An arginine sits on a loop of our target, a cupin domain-containing protein from Halobacteria, where the heavy and light chains of an antibody Fv meet over it. We follow a ranked series of variants of that Fv. Every structure and every change in binding here is a computer prediction, not a laboratory measurement.

The target sequence: MDGITVTTQAELEEPDRTVDVSRQVVFETEDTIMIQSRVAGGVTTRWHHNGDRHVYGYVVKGHAILEYGPTGDASIDLDAGDFVYVPPQTIRRVVNPTDEDWTIVISFIGSGPPAVSVDGPQSEVE

The starting Fv: VH: EVQLVQSGAEVKKPGASVKVSCKASGYTFTKHPIHWVRQAPGQGLEWIGGINAKYGITVYRRKFQGRVTMTADTSTSTVYMELSSLRSEDTAVYYCARESDRQGFDVWGQGTLVTVSS VL: DVQVTQSPSSLSASVGDRVTITCRSSQSVNDFYGYDDLSWYLHKPGKAPQLLIYEASNRASGVPDRFSGSGSGTDFTLTISSLQPEDFATYYCMQSLNKPKTFGQGTKVEIK

Computed backbone of the complex, before any changes:
Amino acid sequence: MDGITVTTQAELEEPDRTVDVSRQVVFETEDTIMIQSRVAGGVTTRWHHNGDRHVYGYVVKGHAILEYGPTGDASIDLDAGDFVYVPPQTIRRVVNPTDEDWTIVISFIGSGPPAVSVDGPQSEVE
Amino acid sequence: EVQLVQSGAEVKKPGASVKVSCKASGYTFTKHPIHWVRQAPGQGLEWIGGINAKYGITVYRRKFQGRVTMTADTSTSTVYMELSSLRSEDTAVYYCARESDRQGFDVWGQGTLVTVSS
Amino acid sequence: DVQVTQSPSSLSASVGDRVTITCRSSQSVNDFYGYDDLSWYLHKPGKAPQLLIYEASNRASGVPDRFSGSGSGTDFTLTISSLQPEDFATYYCMQSLNKPKTFGQGTKVEIK
């Protein structure tokens, strides 16, 4: 039990409400980064993946759409209370079609960068 | 090739509305948001807002809120920007621009001159 | 709104000169992914703006390698290593991290 750490919501820096995507680092250990991430209403994020990391998420509030697949045409709804797993190297982006924040707690398991921006799901020449 | 082609120049009186079109080609229209940017004579570039055509999501700069409406027609790959209650200071060249997958506006329309005069 | 200030507002230069233009944002534009959301555009009268640099330092497709971007956080520079006749134009930076997206006031590069 020595070494138990709690981070409260009050201890996290208040996210900048004017930015499209914000993150608050909750814990960071050798192979794990845990964050609370916010996607503002009306935002479409960049296409990205998580390198070699496995991603485990829990949606705290709001509604978003995850776009993925070789052409970016596949989608999944991500709503408050949902649990999410994203495998390594999975290119996706998030669309928040609402006027409210979408908030997710994410653990990135593995090594390397937790987010890698890419040019798109496939060739830009279509 | 990727292109955005805009409708022609407009001359309007104060109080009127203008609707500018922006037709996209050479890419999958719904995969990239479209933004509108204007340049008044002797001024710099000013962002007006943008639209995600797939979901119909719009974001407007606050100063245009209530006067601007952006719409999209996916069957024709065309975005429209309508600006109402025109004033002389709305005289500008209006550009549509495609949002890149990475960052920035990587493709621009040729611009549409809107002149508001009495 | 995030203020973006360019310097100088104008400059005169000769073909072959090295030109630098600075862009300062009133707050950091470093995003969630670790990239600076700062882009540079070239604009000639009667033509559409053209993307030169994205993510502060990446050249857009088809942009000659005499154009380079540098900087991070709040302070950014566009460099033209050897000015060519087609480079006489107005240059704009834009921050896209915060809404509204905002441009610098522009830097006009004129022939000397």

Numbering runs sequentially along each chain. Binder residues are marked heavy-chain or light-chain, and unmarked residues belong to the target. The arginine is R46, and it begins in salt bridges with light-chain D31, D37 and E55. Each trial alters the parent, meaning the best design so far.

What happens with light-chain D31N and E55A together? Both original side chains pair their negative charge with the target's R46, and the glutamate also rests against it.

Result: Predicted affinity falls sharply, and the parent stays. The variant cannot be placed reliably on the target. Removing this much charge from around R46 is a plausible cause, though the two substitutions need not share the blame equally.

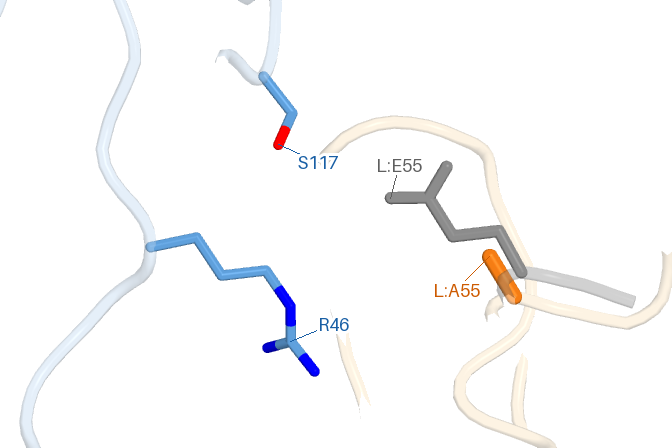
Light-chain E55A, with the old side chain in gray, the new one in orange, and target R46 and S117 in blue. These views use one predicted model apiece and draw its polar contacts as dashes; the description keeps to bonds found in a majority of the models.

How about light-chain Y33N with K99Y? The tyrosine lies against the target's R46, H48 and A115, hydrogen bonding to H48. The lysine forms a salt bridge with D20 and a backbone hydrogen bond with T18.

Result: The pair is predicted to be harmless but is not kept. Light-chain N33 touches A115 and hydrogen bonds to S117, while light-chain Y99 meets V43 and bonds to D20 through its backbone. New contacts may roughly repay the lost ones.

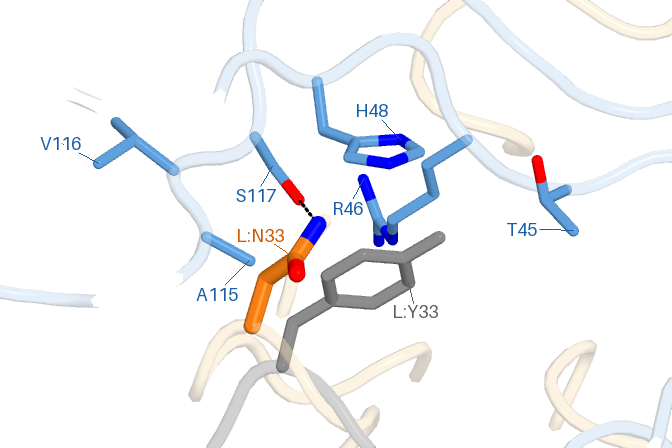
Light-chain Y33N near target R46, H48, A115 and S117.

What do heavy-chain R102Y and light-chain Y33V do? The CDR-H3 arginine lies along the target's V118 and D119, forms a salt bridge with D119, and bonds to R46 through its backbone. The tyrosine contacts R46, H48 and A115.

Result: The calculation strongly disfavors the pair, which is dropped. No trustworthy arrangement of the complex emerges, so contacts cannot explain the loss.

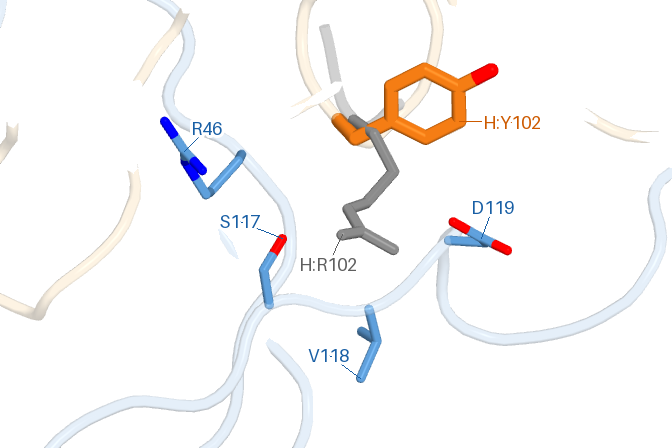
Heavy-chain R102Y beside target R46, S117, V118 and D119.

And heavy-chain R102F alone? This replaces the same arginine, whose charge lies near both the acidic D119 and the basic R46.

Result: It is predicted to be very harmful, again with no reliable placement, and the parent stands. A rigid aromatic ring probably cannot replace a long, flexible, polar side chain here, which could also explain the previous trial.

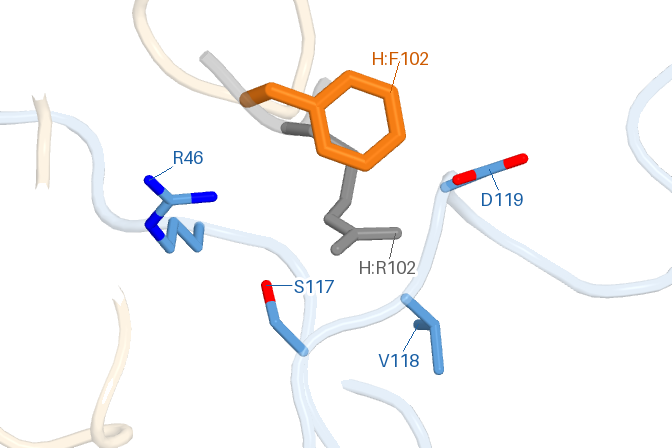
Heavy-chain R102F beside target R46, S117, V118 and D119.

What follows from light-chain F32E? The phenylalanine rests on the target's V21, R23 and I35, and its backbone hydrogen bonds to R23.

Result: Predicted affinity rises, and this becomes the parent. The glutamate keeps the V21 and R23 contacts but leaves I35, while light-chain E55 gains a hydrogen bond to S117. An acid may suit the neighborhood of R23 in this design, but no salt bridge appears, so the reason is uncertain.

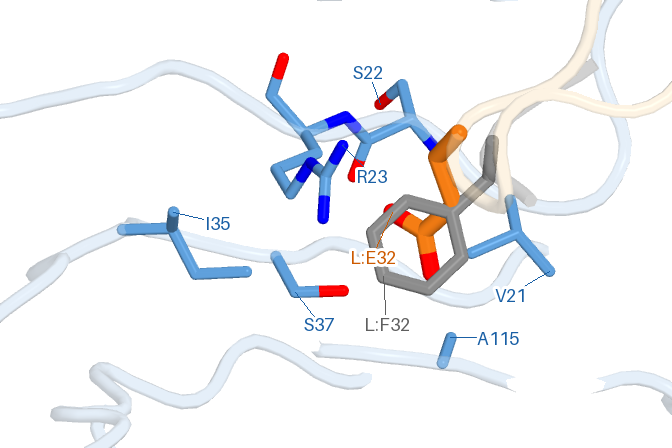
Light-chain F32E with target V21, R23 and I35.

What about light-chain N98S plus K99R, in CDR-L3? The asparagine touches and hydrogen bonds to the target's T18. In this parent, the lysine only pairs backbones with T18.

Result: The pair is favored by the calculation, and both substitutions are carried forward. Light-chain S98 still touches T18, without the hydrogen bond. Light-chain R99 keeps the backbone pairing, forms a salt bridge with D20 and bonds to the backbone of G41. Arginine's broad charged tip plausibly helps, though neither substitution is tested alone.

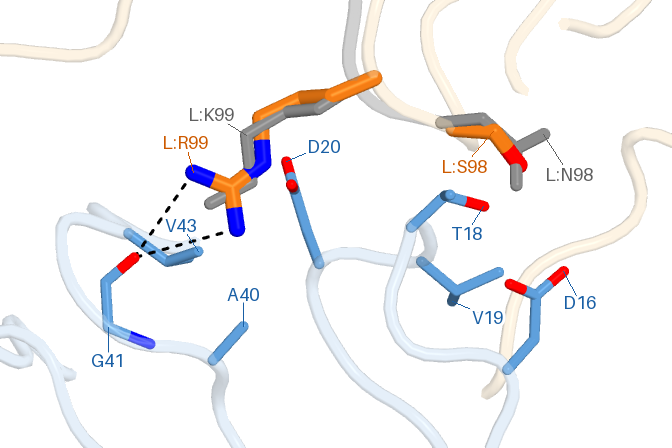
Light-chain N98S and K99R with target T18, D20 and G41.

How does heavy-chain K31H fare? The lysine forms a salt bridge with the target's D73 and hydrogen bonds to S123 and the T71 backbone. Its own backbone bonds to R93.

Result: Predicted affinity holds about level, so the lysine stays. Histidine keeps the R93 bond, hydrogen bonds to D73 and leans on Q122, suggesting that this polar patch accepts different partners.

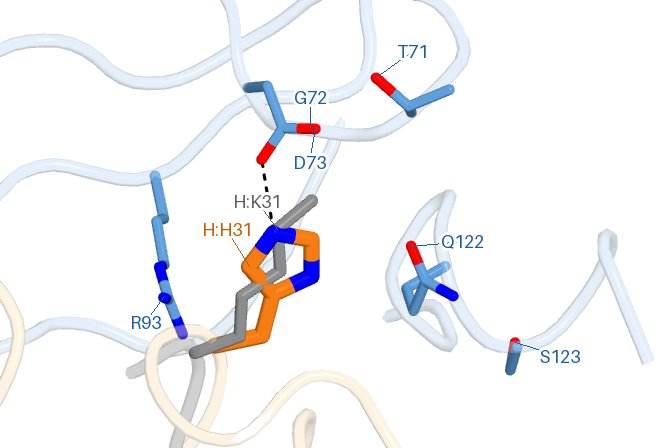
Heavy-chain K31H among target T71, D73, R93, Q122 and S123.

What if light-chain E32F restores the phenylalanine? The glutamate currently touches the target's V21, S22 and R23, with a backbone bond to R23.

Result: The reversal is predicted to be harmless, and the parent keeps its glutamate. The ring regains I35 and retains V21 and R23. Glutamate's earlier advantage may depend on the rest of the design, since CDR-L3 has changed, but the contacts do not show why.

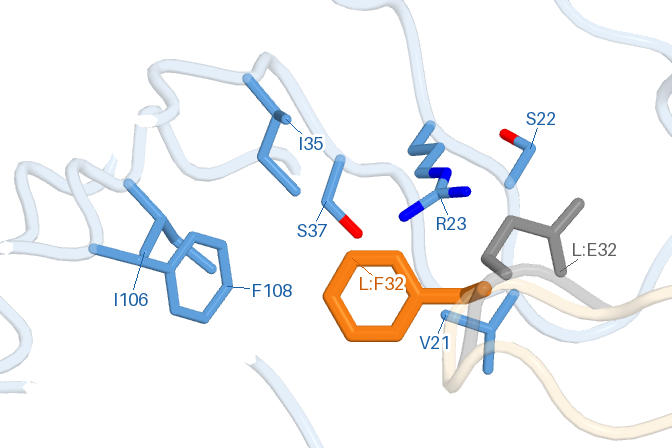
Light-chain E32F with target V21, R23 and I35.

What does heavy-chain D101Y do? The aspartate sits against the target's W47, D119 and G120, close to the like charge of D119. It pairs backbones with W47 and hydrogen bonds to the G120 backbone.

Result: The calculation is indifferent, and the parent is unchanged. Tyrosine keeps the W47 pairing and extends to P121, but loses the G120 bond. Extra packing and less repulsion may offset that loss.

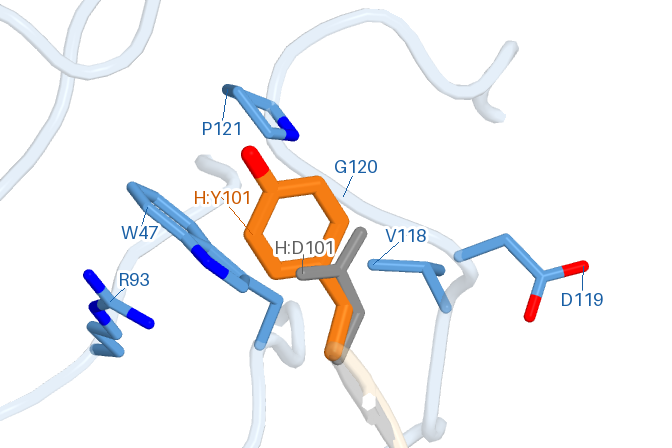
Heavy-chain D101Y against target W47, D119, G120 and P121.

How do heavy-chain D101A and light-chain Y35T fare together? The aspartate contacts W47, D119 and G120 as before. The tyrosine covers the target's V116 and S117, bonding to the S117 backbone.

Result: Predicted affinity drops steeply, and neither is kept. Alanine touches only D119, threonine bonds to R46 instead, and heavy-chain R102 loses its hydrogen bonds to S117. The smaller side chains probably loosen the hold on W47 and the V116 to G120 stretch, but their effects cannot be separated.

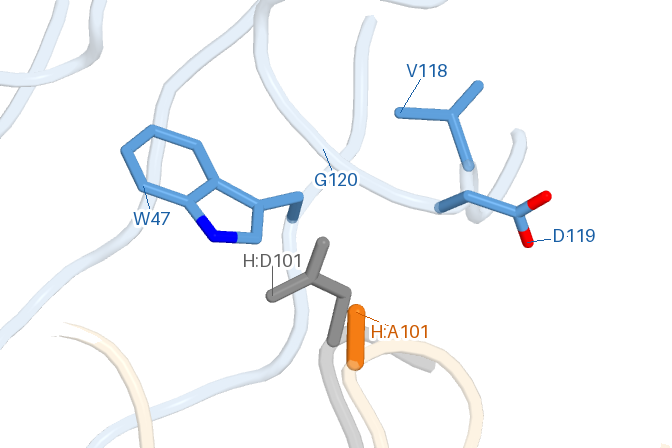
Heavy-chain D101A with target W47, V118, D119 and G120.

What about light-chain D31Q by itself? The aspartate forms a salt bridge with the target's R46, whereas glutamine is longer and uncharged.

Result: The substitution is predicted to be helpful and joins the parent. Glutamine settles on V21, and nearby contacts rearrange. Light-chain Y33 leaves R46 to touch V25 and hydrogen bond to E28, light-chain E32 gives up V21 and its R23 bond, and heavy-chain Q103 meets R46. The gain may come from a better seating of CDR-L1, with light-chain D37 and E55 still balancing R46.

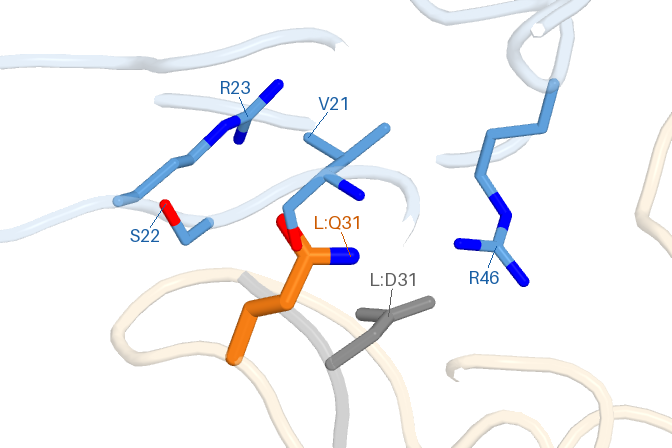
Light-chain D31Q near target V21, S22, R23 and R46.

What comes of light-chain Q27M? The glutamine only grazes the target's D16 and V19.

Result: There is little predicted change, and the parent stays. Methionine rests on D16, light-chain Q31 shifts toward S22 and R23, and light-chain Y35 loses V116 and its S117 backbone bond. These gains and losses may cancel.

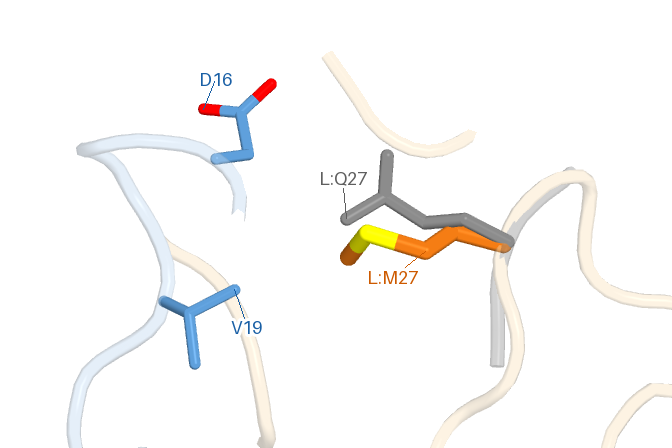
Light-chain Q27M beside target D16 and V19.

What happens with heavy-chain D101T and light-chain E55H? The aspartate touches the target's W47 and D119 and bonds to the W47 and G120 backbones. The glutamate forms a salt bridge with R46 and a hydrogen bond with S117.

Result: The pair is heavily disfavored by the calculation and is set aside. Threonine stays against W47 and D119 but trades the earlier bonds for one to the D119 backbone. Histidine loses R46 and merely brushes S117. The missing salt bridge is a likely contributor, although the threonine may matter too.

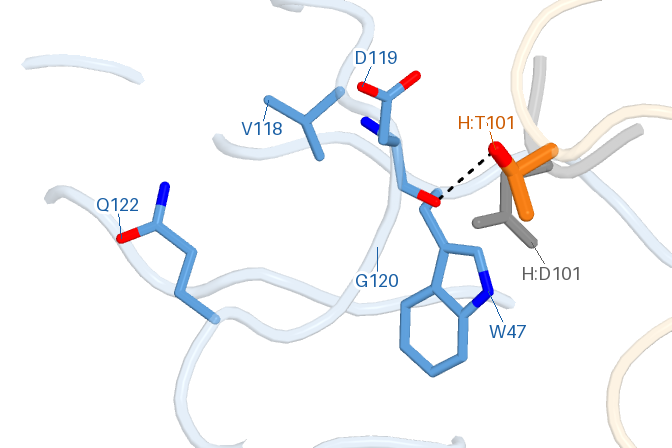
Heavy-chain D101T with target W47, D119 and G120.

How does heavy-chain P33L fare? The proline, in CDR-H1, rests against the target's T44.

Result: Leucine is predicted to be harmless but is not adopted. It touches the same residue, while heavy-chain D101 gains contact with G120 and heavy-chain R102 loses its backbone bond to R46. The added bulk seems to find no new partner.

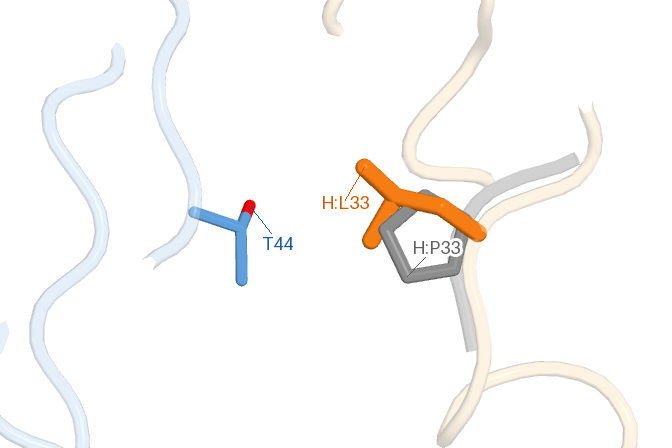
Heavy-chain P33L beside target T44.

What does heavy-chain T28V change? The threonine is just within reach of the target's S123.

Result: Predicted affinity is about the same, and the parent stands. The similarly shaped valine makes fuller contact with S123, probably too near the edge of the interface to matter.

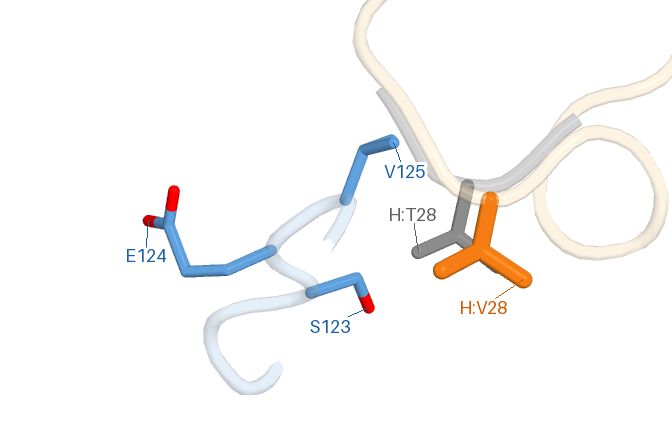
Heavy-chain T28V near target S123, E124 and V125.

The best design overall carries light-chain D31Q, F32E, N98S and K99R, with the heavy chain unchanged. Its interface is modelled with confidence, and the calculation ranks it far above the start.

Its sequence: VH: EVQLVQSGAEVKKPGASVKVSCKASGYTFTKHPIHWVRQAPGQGLEWIGGINAKYGITVYRRKFQGRVTMTADTSTSTVYMELSSLRSEDTAVYYCARESDRQGFDVWGQGTLVTVSS VL: DVQVTQSPSSLSASVGDRVTITCRSSQSVNQEYGYDDLSWYLHKPGKAPQLLIYEASNRASGVPDRFSGSGSGTDFTLTISSLQPEDFATYYCMQSLSRPKTFGQGTKVEIK

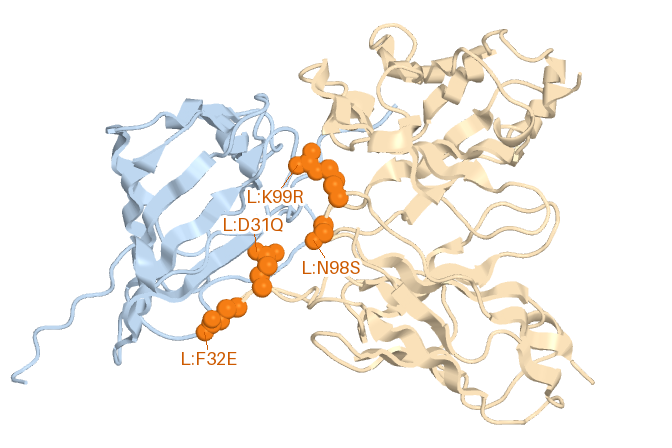
The whole final complex, with the target in pale blue, the binder in pale orange, and side chains that differ from the start as orange spheres.

So what does this target want? The predictions favor acids facing R46, supplied by light-chain D37 and E55. Along the target's W47 and V116 to G120, they favor a long, polar arginine at heavy-chain 102, supported by light-chain Y35 and by an aspartate or tyrosine at heavy-chain 101 that preserves the backbone pairing with W47.

Elsewhere they favor neutral glutamine over aspartate at light-chain 31, against V21, and light-chain S98 with R99, which puts a positive charge beside D20. Light-chain 32 accepts glutamate or phenylalanine, with glutamate ahead in only one setting. Heavy-chain K54 and Y55 engage the target's E67 in both the starting and final models, but their importance is untested.

The predictions argue most directly against an aromatic ring at heavy-chain 102. They also caution against removing the acid at light-chain 55, or shrinking heavy-chain 101 and light-chain 35 together, though both of those warnings rest on paired substitutions.